Interviewer: The target is the type I restriction modification DNA specificity domain-containing protein from unclassified Bacteroidota.
Its sequence, possibly one domain of the protein: MQNLIKISDLFEVKYGVNLELVHIEECKSTDYNAVPFVSRSEKNNGVSAFVEKIIDIDPNPGNTLSVAGGGSVLSTFYQPIPYYSGRDLYYLIPKREMKVAEMLFYAKCISSNKYKYNYGRQANKTLKEILIPKNMNENEVFVFSKSINFIETYMNQIYKNLRR
The binder is a nanobody, and its starting sequence is: EVQLVESGGGLVRAGGSLRLSCAASLRSSRLRIIKMGWFRQDPGKEREFVAAITWAIGVPSYPDSVKGRFTISKDNARNAVYLQMNNLKPEDTAVYYCAVNVETRGSRSQSAYWGQGTQVTVSS

Structure prediction before any mutation:
Amino acid sequence: MQNLIKISDLFEVKYGVNLELVHIEECKSTDYNAVPFVSRSEKNNGVSAFVEKIIDIDPNPGNTLSVAGGGSVLSTFYQPIPYYSGRDLYYLIPKREMKVAEMLFYAKCISSNKYKYNYGRQANKTLKEILIPKNMNENEVFVFSKSINFIETYMNQIYKNLRR
Amino acid sequence: EVQLVESGGGLVRAGGSLRLSCAASLRSSRLRIIKMGWFRQDPGKEREFVAAITWAIGVPSYPDSVKGRFTISKDNARNAVYLQMNNLKPEDTAVYYCAVNVETRGSRSQSAYWGQGTQVTVSS
Repeated sequence: MQNLIKISDLFEVKYGVNLELVHIEECKSTDYNAVPFVSRSEKNNGVSAFVEKIIDIDPNPGNTLSVAGGGSVLSTFYQPIPYYSGRDLYYLIPKREMKVAEMLFYAKCISSNKYKYNYGRQANKTLKEILIPKNMNENEVFVFSKSINFIETYMNQIYKNLRR
Repeated sequence: EVQLVESGGGLVRAGGSLRLSCAASLRSSRLRIIKMGWFRQDPGKEREFVAAITWAIGVPSYPDSVKGRFTISKDNARNAVYLQMNNLKPEDTAVYYCAVNVETRGSRSQSAYWGQGTQVTVSS
């Protein structure tokens, strides 16, 4: 077998909680019950707002990759905390323990497939079949391990920009 | 499951300071801390939110009643959270409970766990 495998070999592919942002109460990112809302956008790690947690609707789990199936197709982001999502958003749960560096690496690998979806194509049916590396090589481990020091600062900046 | 060990309560005069500590022991590698925090309860009243911090990104939350006087911090290596309480007032008297929210890998379900509580008493 080559060193490439399907997304579905390494991740469980789930359809996100499909909510409409206009129908839920927005709040500040610093509110105790705040939950990030992830859309199909390329901006702000996919986060377009913070909303109050809705009783009886569990968010998508944290430590997953969010993937846009439409809109900005295959925009893929590491989501460190649980989140709600809009339509055509998927999330990927690693089938094995993965460090944050590996999650960032796979987010980039998946995003690199965007060129295949020009002309309004959607990824809903083909996401599971996208080929990704089975493992990081030594150079990739080195490069993405440095990115961990950046991730907390980057996420805090995003959350501050969305505060009200 | 999850075990929480609290410490740092006691008796202090108004205007004084206390520092509470809480350490979490996770019994499964599939559990992940989402956030940790503190609640308090006066006798005969409902439990009140005091402070929380998101685990992965360190964003604190406070109600107006303690903002500017209380500071929450975390130590990810020790799975511990700390509450620095300054300029304490008699109305801060309560049992303080540590709380943690966790998620299980592969599940959307979240679970909450609570400590046994530590008494904080602020005298005039």
Every verdict on binding here comes from a computed prediction of the interface, and the structures are modelled too; nothing is measured. Numbering runs straight along each chain. The first mutant changes two residues in the binder's CDR3, E103->Q/R105->F. How does it compare with the starting design?

Designer: It is predicted to bind better, so it becomes the template, the design that later mutants start from. Q103 does what E103 did, packing on the target's P61 and hydrogen-bonding to the backbone of G62. Position 105 changes more: R105 forms a salt bridge with the target's E97, whereas F105 rests on I93 and P94. An aromatic ring suits that greasy patch, but the substitutions arrive together, so neither can claim the gain.

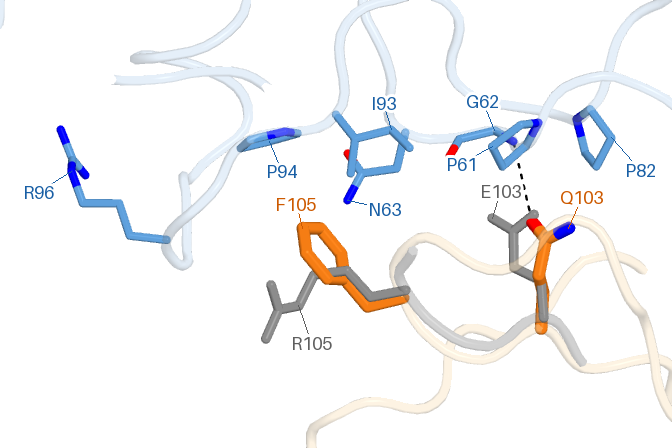
E103->Q/R105->F, with old side chains in gray, new ones in orange and the target's residues, including P61, G62, I93 and P94, in blue. In every panel, a dashed line is a polar contact in that particular model; some don't hold up in repeat predictions, and the text doesn't count them.

Interviewer: Next is CDR2, with the single substitution G58->D.

Designer: Predicted affinity rises again, and D58 joins the template. The contacts don't explain why. G58 makes a backbone hydrogen bond to the target's E152; D58 has no steady contact with the target, and neighboring V59 lets go of T30. On paper the interface loses something, so the cause of the gain stays open.

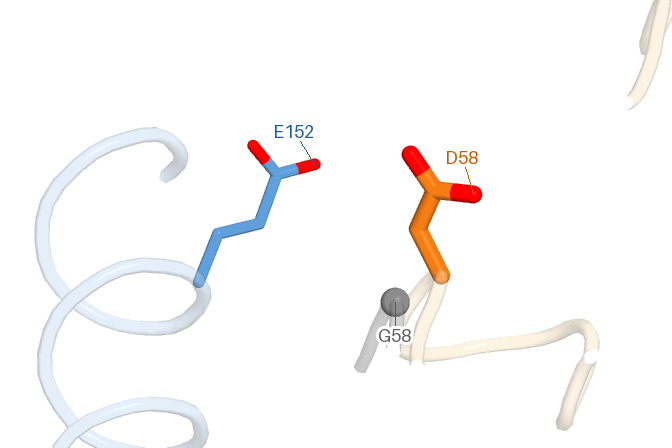
The G58->D substitution in CDR2, drawn with the target's E152.

Interviewer: Also in CDR2, S61 hydrogen-bonds to the backbone of the target's T30. What does S61->N do?

Designer: This mutant is less likely to bind, by the model, and the template keeps its serine. N61 retains the hydrogen bond to T30's backbone and adds packing on the target's Y32, so no contact is missing at this position. Asparagine is larger than serine, and the extra bulk may be unwelcome here.

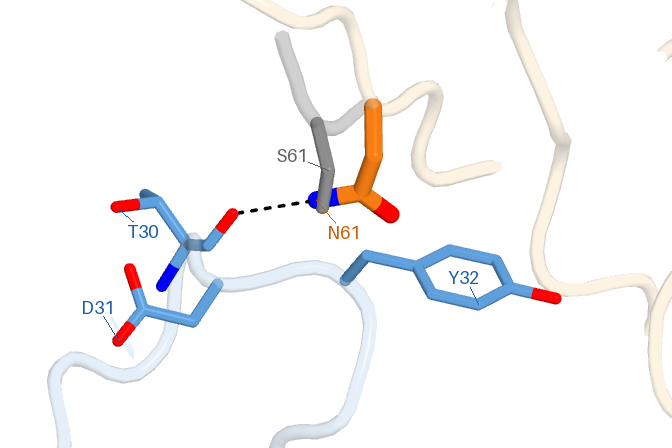
The S61->N substitution beside the target's T30, D31 and Y32.

Interviewer: R108 in CDR3 sits against the target's D58, packing on it and hydrogen-bonding to its backbone. Try R108->Y.

Designer: Predicted affinity falls, so R108 stays. Y108 leaves D58 and turns to the target's P61 and Y91, with a hydrogen bond to Y91. Nearby, F105 drops I93 and I57 drops I81, although the binder's own D58 gains contacts with E152 and N156. A likely reason for the loss is that tyrosine lacks arginine's positive charge, which suits an acidic neighbor.

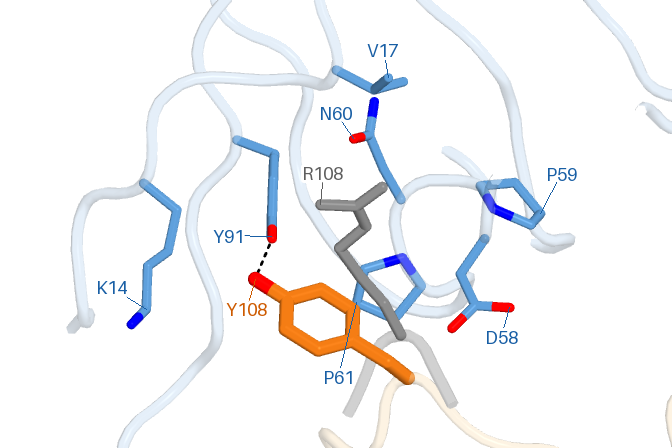
The R108->Y substitution near the target's D58, P61 and Y91.

Interviewer: And R108->F, an aromatic ring without the hydroxyl?

Designer: It is predicted to bind far worse than the template, which is unchanged. F108 packs on the target's P61 and Y91, much as tyrosine does, but has no hydrogen bond to offer. The contact with D58 is gone, and F105 again loses I93. Giving up both charge and polarity beside an aspartate probably costs more than the greasy contact returns.

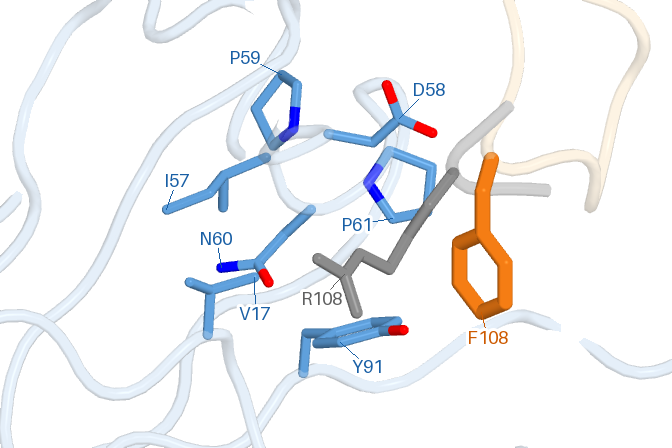
The R108->F substitution, with the target's D58, P61 and Y91 among the residues drawn.

Interviewer: Two loops change in the next mutant, A56->Y in CDR2 and G106->A in CDR3.

Designer: Predicted affinity is lower, and neither substitution is kept. Y56 still packs on the target's P80, as A56 does, while A106 settles on I93, which G106 only grazes. V59 regains T30 and R108 gains the backbone of P59, but I57 loses P80. The large ring at 56 may be a poor fit, though the pair can't be separated.

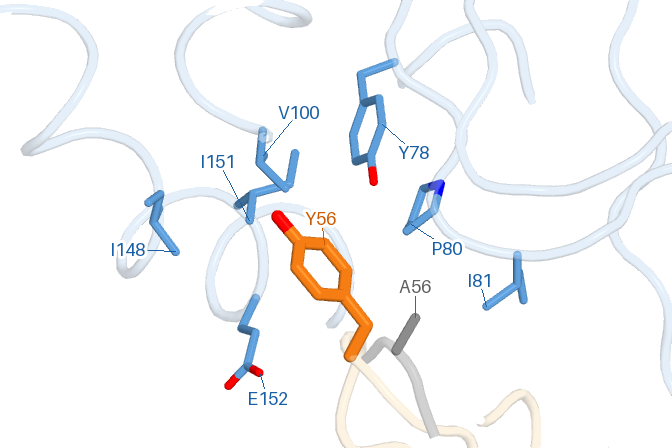
The A56->Y substitution near the target's P80, I81 and E152.

Interviewer: Back to position 108, this time with a long, flexible, uncharged side chain: R108->M.

Designer: Far worse, by the model, so the arginine remains in the template. M108 still packs on the target's D58 but cannot make the hydrogen bond to its backbone. Length and flexibility alone don't seem to be enough; the missing charge is again the plausible reason.

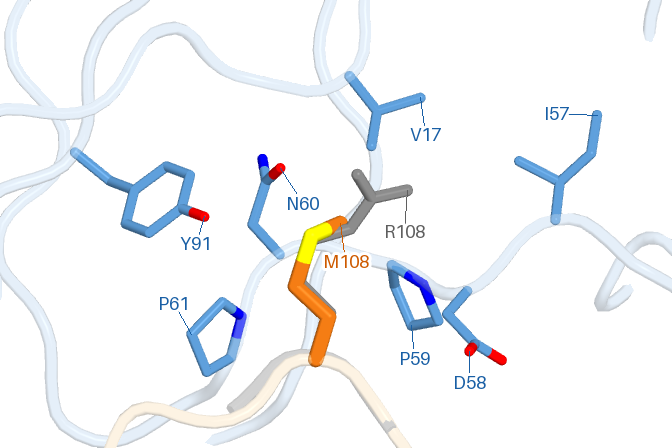
The R108->M substitution beside the target's D58, P59 and Y91.

Interviewer: In CDR2, I57 packs on the target's P80, I81 and M155, and V59 on Y159. What follows from I57->E/V59->H?

Designer: A large drop in predicted affinity, and the template stands. The model can't place this mutant reliably, so its new contacts aren't worth reading. I57 lies among greasy target residues, where a charged glutamate is a poor match. That probably contributes, but the share owed to H59 is unknown.

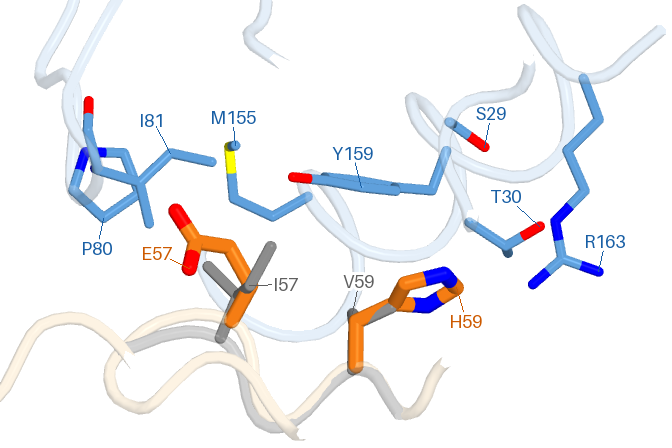
I57->E/V59->H laid onto the earlier design's pose, with the target's P80, I81, M155 and Y159.

Interviewer: The next mutant puts the largest side chain at 56, with a polar one at 106: A56->W/G106->T.

Designer: It is predicted to bind worse, and the template carries on without it. W56 reaches widely over the target, touching Y78, P80, V100, I151 and E152, with a backbone hydrogen bond to N156. T106 finds no steady contact. Meanwhile I57 loses P80, and R108 loses its hydrogen bond to D58's backbone. Tryptophan's bulk may disturb its surroundings, but T106 could share the blame.

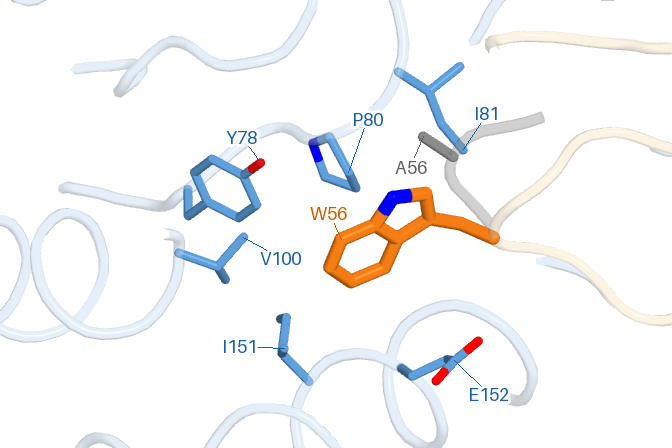
The A56->W substitution among the target's Y78, P80, V100, I151 and E152.

Interviewer: R32 in CDR1 forms a salt bridge with the target's E97 in the current template. What about R32->G/Q103->E?

Designer: Predicted affinity falls, and both residues stay as they were. G32 has no steady contact, so the salt bridge disappears. E103 keeps P61 and hydrogen-bonds to the backbone of G62, as the starting design's glutamate does. Losing a charge pairing is the more obvious cost, yet this mutant can't isolate it.

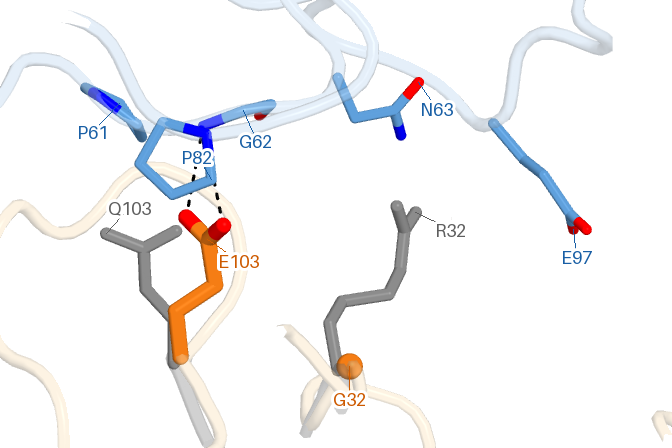
R32->G/Q103->E, with the target's P61, G62 and E97 among the residues drawn.

Interviewer: Now a branched greasy residue at 56 and an acid at 105: A56->I/F105->E.

Designer: Predicted affinity barely moves, so the template is retained. I56 packs on the target's P80 just as alanine does. E105 gives up I93 and P94 for a hydrogen bond to N63. Elsewhere Q103 gains P82 and R108 gains V17 and P59, while I57 loses P80. Gains and losses may balance, or one substitution may mask the other.

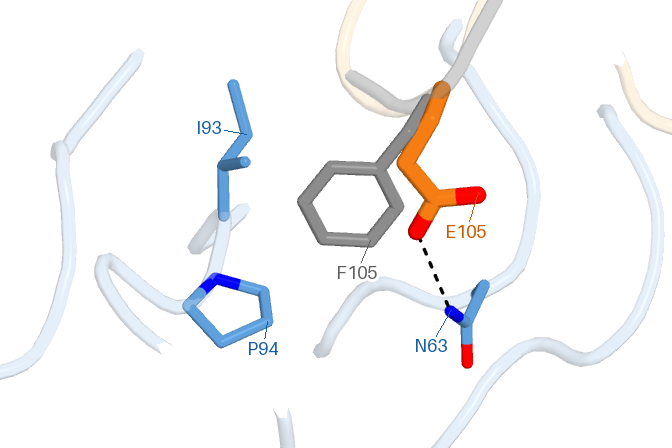
The F105->E substitution near the target's N63, I93 and P94.

Interviewer: F105->R on its own puts the starting arginine back. Does it matter?

Designer: Hardly at all: the model sees the two as about equal, and F105 stays in the template. R105 leaves I93 and P94 and restores the salt bridge with the target's E97. Position 105 apparently has two workable options, greasy contact or charge pairing. It also hints that F105 was not the main source of the first mutant's gain.

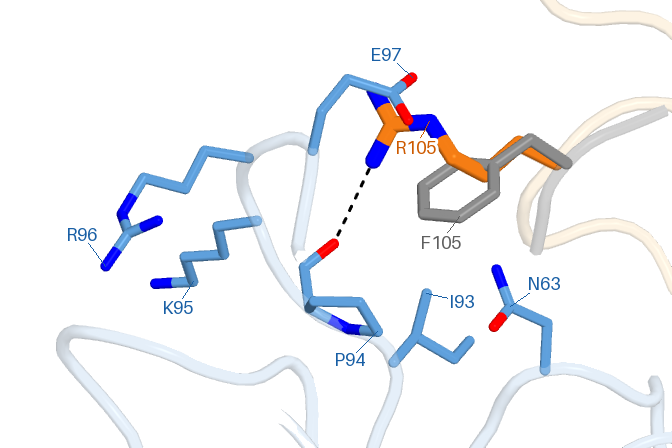
The F105->R substitution, drawn with the target's I93, P94 and E97.

Interviewer: Next, two neighbors in CDR2: V59->L/S61->E.

Designer: This mutant is far less likely to bind, by the model, and is dropped. L59 gathers more contact than valine, packing on the target's E152, M155, N156 and Y159. E61, however, loses the hydrogen bond to T30's backbone, and the whole binder shifts. K35 then loses its hydrogen bond to Y32's backbone, and A56 loses P80. The bulkier, charged residue at 61 may be at fault, but the pair leaves that unproven.

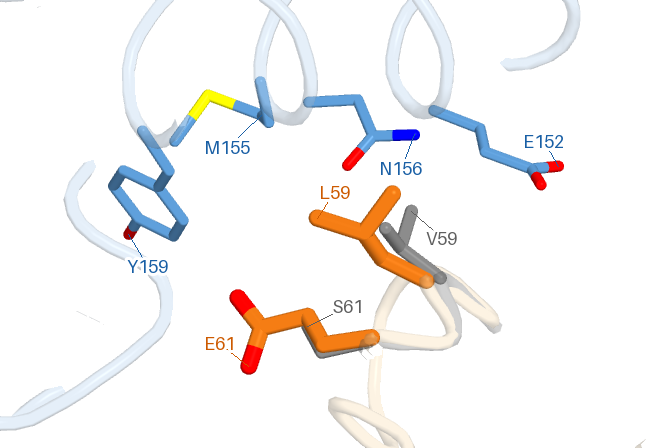
V59->L/S61->E, with the old binder laid onto the new pose and the target's E152, M155, N156 and Y159.

Interviewer: What if position 61 takes a long basic side chain while 108 takes a short polar one, S61->R/R108->T?

Designer: Predicted affinity drops sharply, and the template holds. R61 packs on the target's T30 and D31 and hydrogen-bonds to the backbones of D31 and Y32. T108 still packs on and hydrogen-bonds to D58. The contacts look respectable, so they don't account for the size of the fall. Bulk at 61 and lost charge at 108 are both candidates.

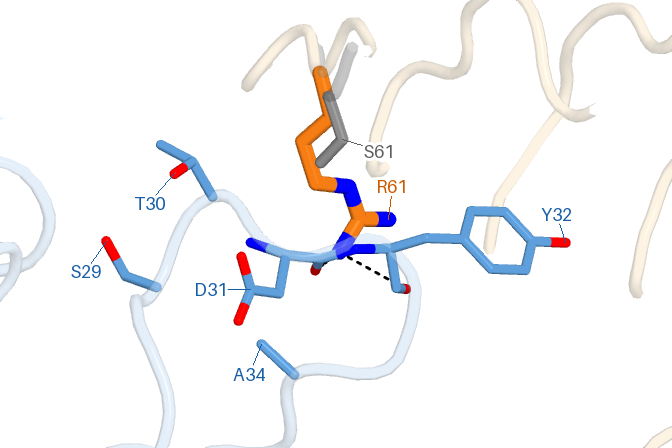
The S61->R substitution beside the target's T30, D31 and Y32.

Interviewer: Staying in CDR3, consider Q103->Y/S109->T.

Designer: Predicted affinity is higher, and both substitutions enter the template. Q103 packs only on the target's P61; Y103 covers P61, G62 and P82, and hydrogen-bonds to N63 and to the backbone of G62. T109, like S109, merely brushes D58, while R108 gains V17. A side chain both aromatic and polar suits this mix of prolines and hydrogen-bonding groups, so Y103 is the likelier contributor, though not a proven one.

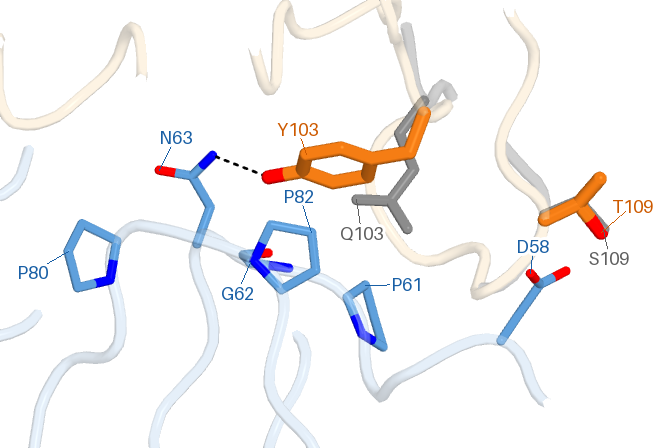
Q103->Y/S109->T, with the target's D58, P61, G62, N63 and P82 among the residues drawn.

Interviewer: With that template, try R108->N/T109->S, which returns 109 to serine.

Designer: It is predicted to bind much worse, so R108 and T109 remain. R108 packs on the target's V17, D58 and P59 and hydrogen-bonds to D58's backbone; N108 only skims the surface. K35 also loses its hydrogen bond to A34's backbone, and F105 loses N63 and I93. Asparagine is shorter and uncharged, a plausible cause, with T109->S as a possible accomplice.

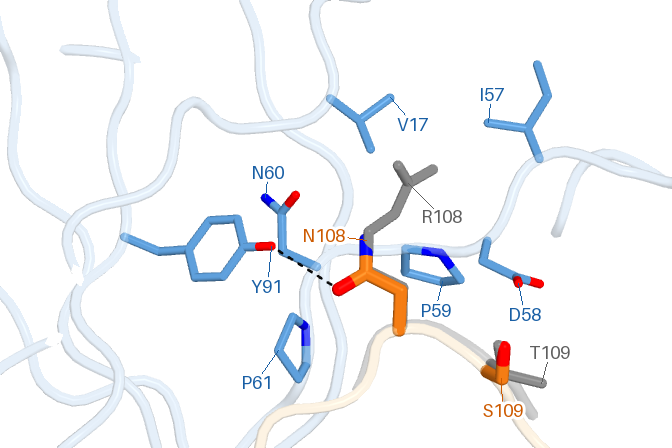
R108->N/T109->S near the target's V17, D58, P59 and Y91.

Interviewer: Two greasy replacements in CDR2 come next: T54->I/S61->L.

Designer: Predicted affinity falls a long way, and the template is untouched. I54 packs on the target's P80, I81 and Y159, where T54 has only I81. But L61 cannot keep the hydrogen bond to T30's backbone, and the binder shifts, costing A56 its P80 contact and Y103 its P61 contact. Leucine's bulk and lack of polarity at 61 may be to blame, though I54 isn't cleared.

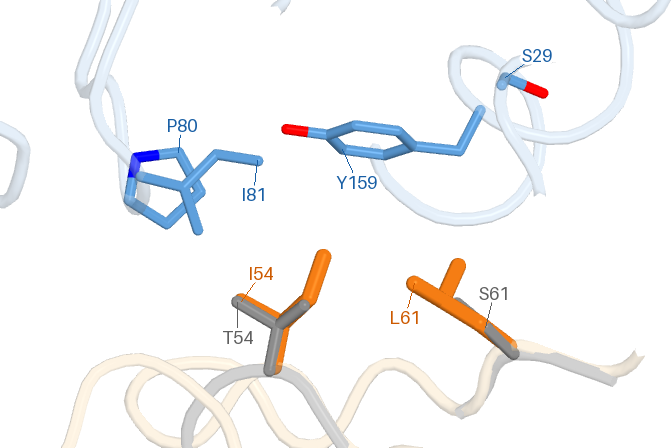
T54->I/S61->L, with the old binder laid onto the new pose and the target's S29, P80, I81 and Y159.

Interviewer: And K35->R in CDR1 with S61->A in CDR2?

Designer: No real change in predicted affinity, so the template keeps K35 and S61. R35 reproduces lysine's contacts, packing on the target's Y32 and hydrogen-bonding to the backbones of Y32 and A34. A61 loses the hydrogen bond to T30's backbone, apparently at little net cost. Both replacements are conservative in size, which may be why the pair is tolerated.

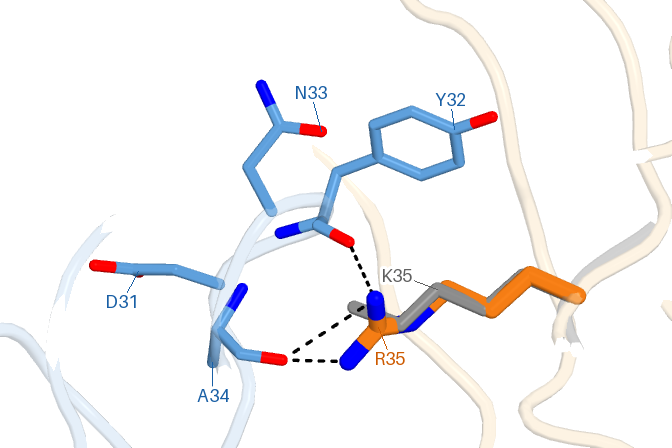
The K35->R substitution beside the target's Y32 and A34.

Interviewer: Which design finishes on top?

Designer: The Q103->Y/S109->T mutant, which also carries G58->D and R105->F. It is predicted to bind far better than the starting design.
Its sequence is: EVQLVESGGGLVRAGGSLRLSCAASLRSSRLRIIKMGWFRQDPGKEREFVAAITWAIDVPSYPDSVKGRFTISKDNARNAVYLQMNNLKPEDTAVYYCAVNVYTFGSRTQSAYWGQGTQVTVSS

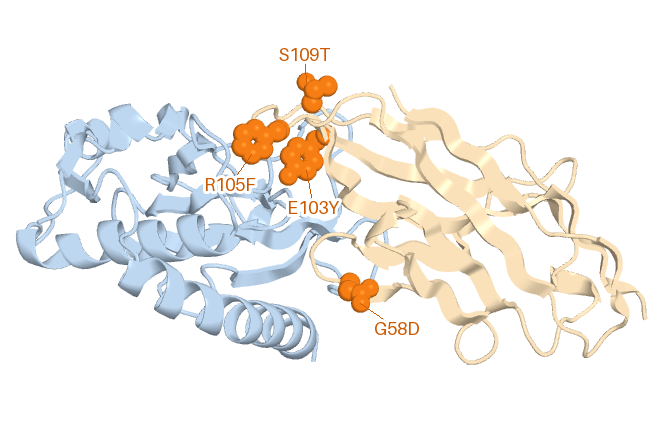
The whole final complex, with the target in pale blue, the binder in pale orange and the side chains that differ from the start as orange spheres.

Interviewer: So what does this target want from a binder?

Designer: The predictions most clearly favor arginine at 108, against the target's D58. Tyrosine, phenylalanine and methionine each do worse alone, and threonine and asparagine do worse in company, so avoid giving up that positive charge.

At 61 they favor a small residue. Asparagine alone hurts, and glutamate, arginine and leucine appear only in poor pairs. Alanine passes alongside K35->R, so the serine's hydrogen bond may matter less than its size.

At 103, facing P61, G62, P82 and N63, tyrosine looks best, with some credit possibly due to T109. Position 105 is forgiving: phenylalanine and arginine come out level, and glutamate is tolerated alongside A56->I.

Around P80 and I81, keep I57 greasy and 56 modest in size. The evidence is softer there, because every test came in a pair. The basic residue at 35 works against Y32 as lysine or arginine, and R32 is worth keeping for E97, though its loss was never tested alone. Aspartate at 58 is favored without a visible reason.

The broader lesson is that added contact is no guarantee: W56, L59 and I54 all touch more of the target, yet each belongs to a mutant predicted to bind worse.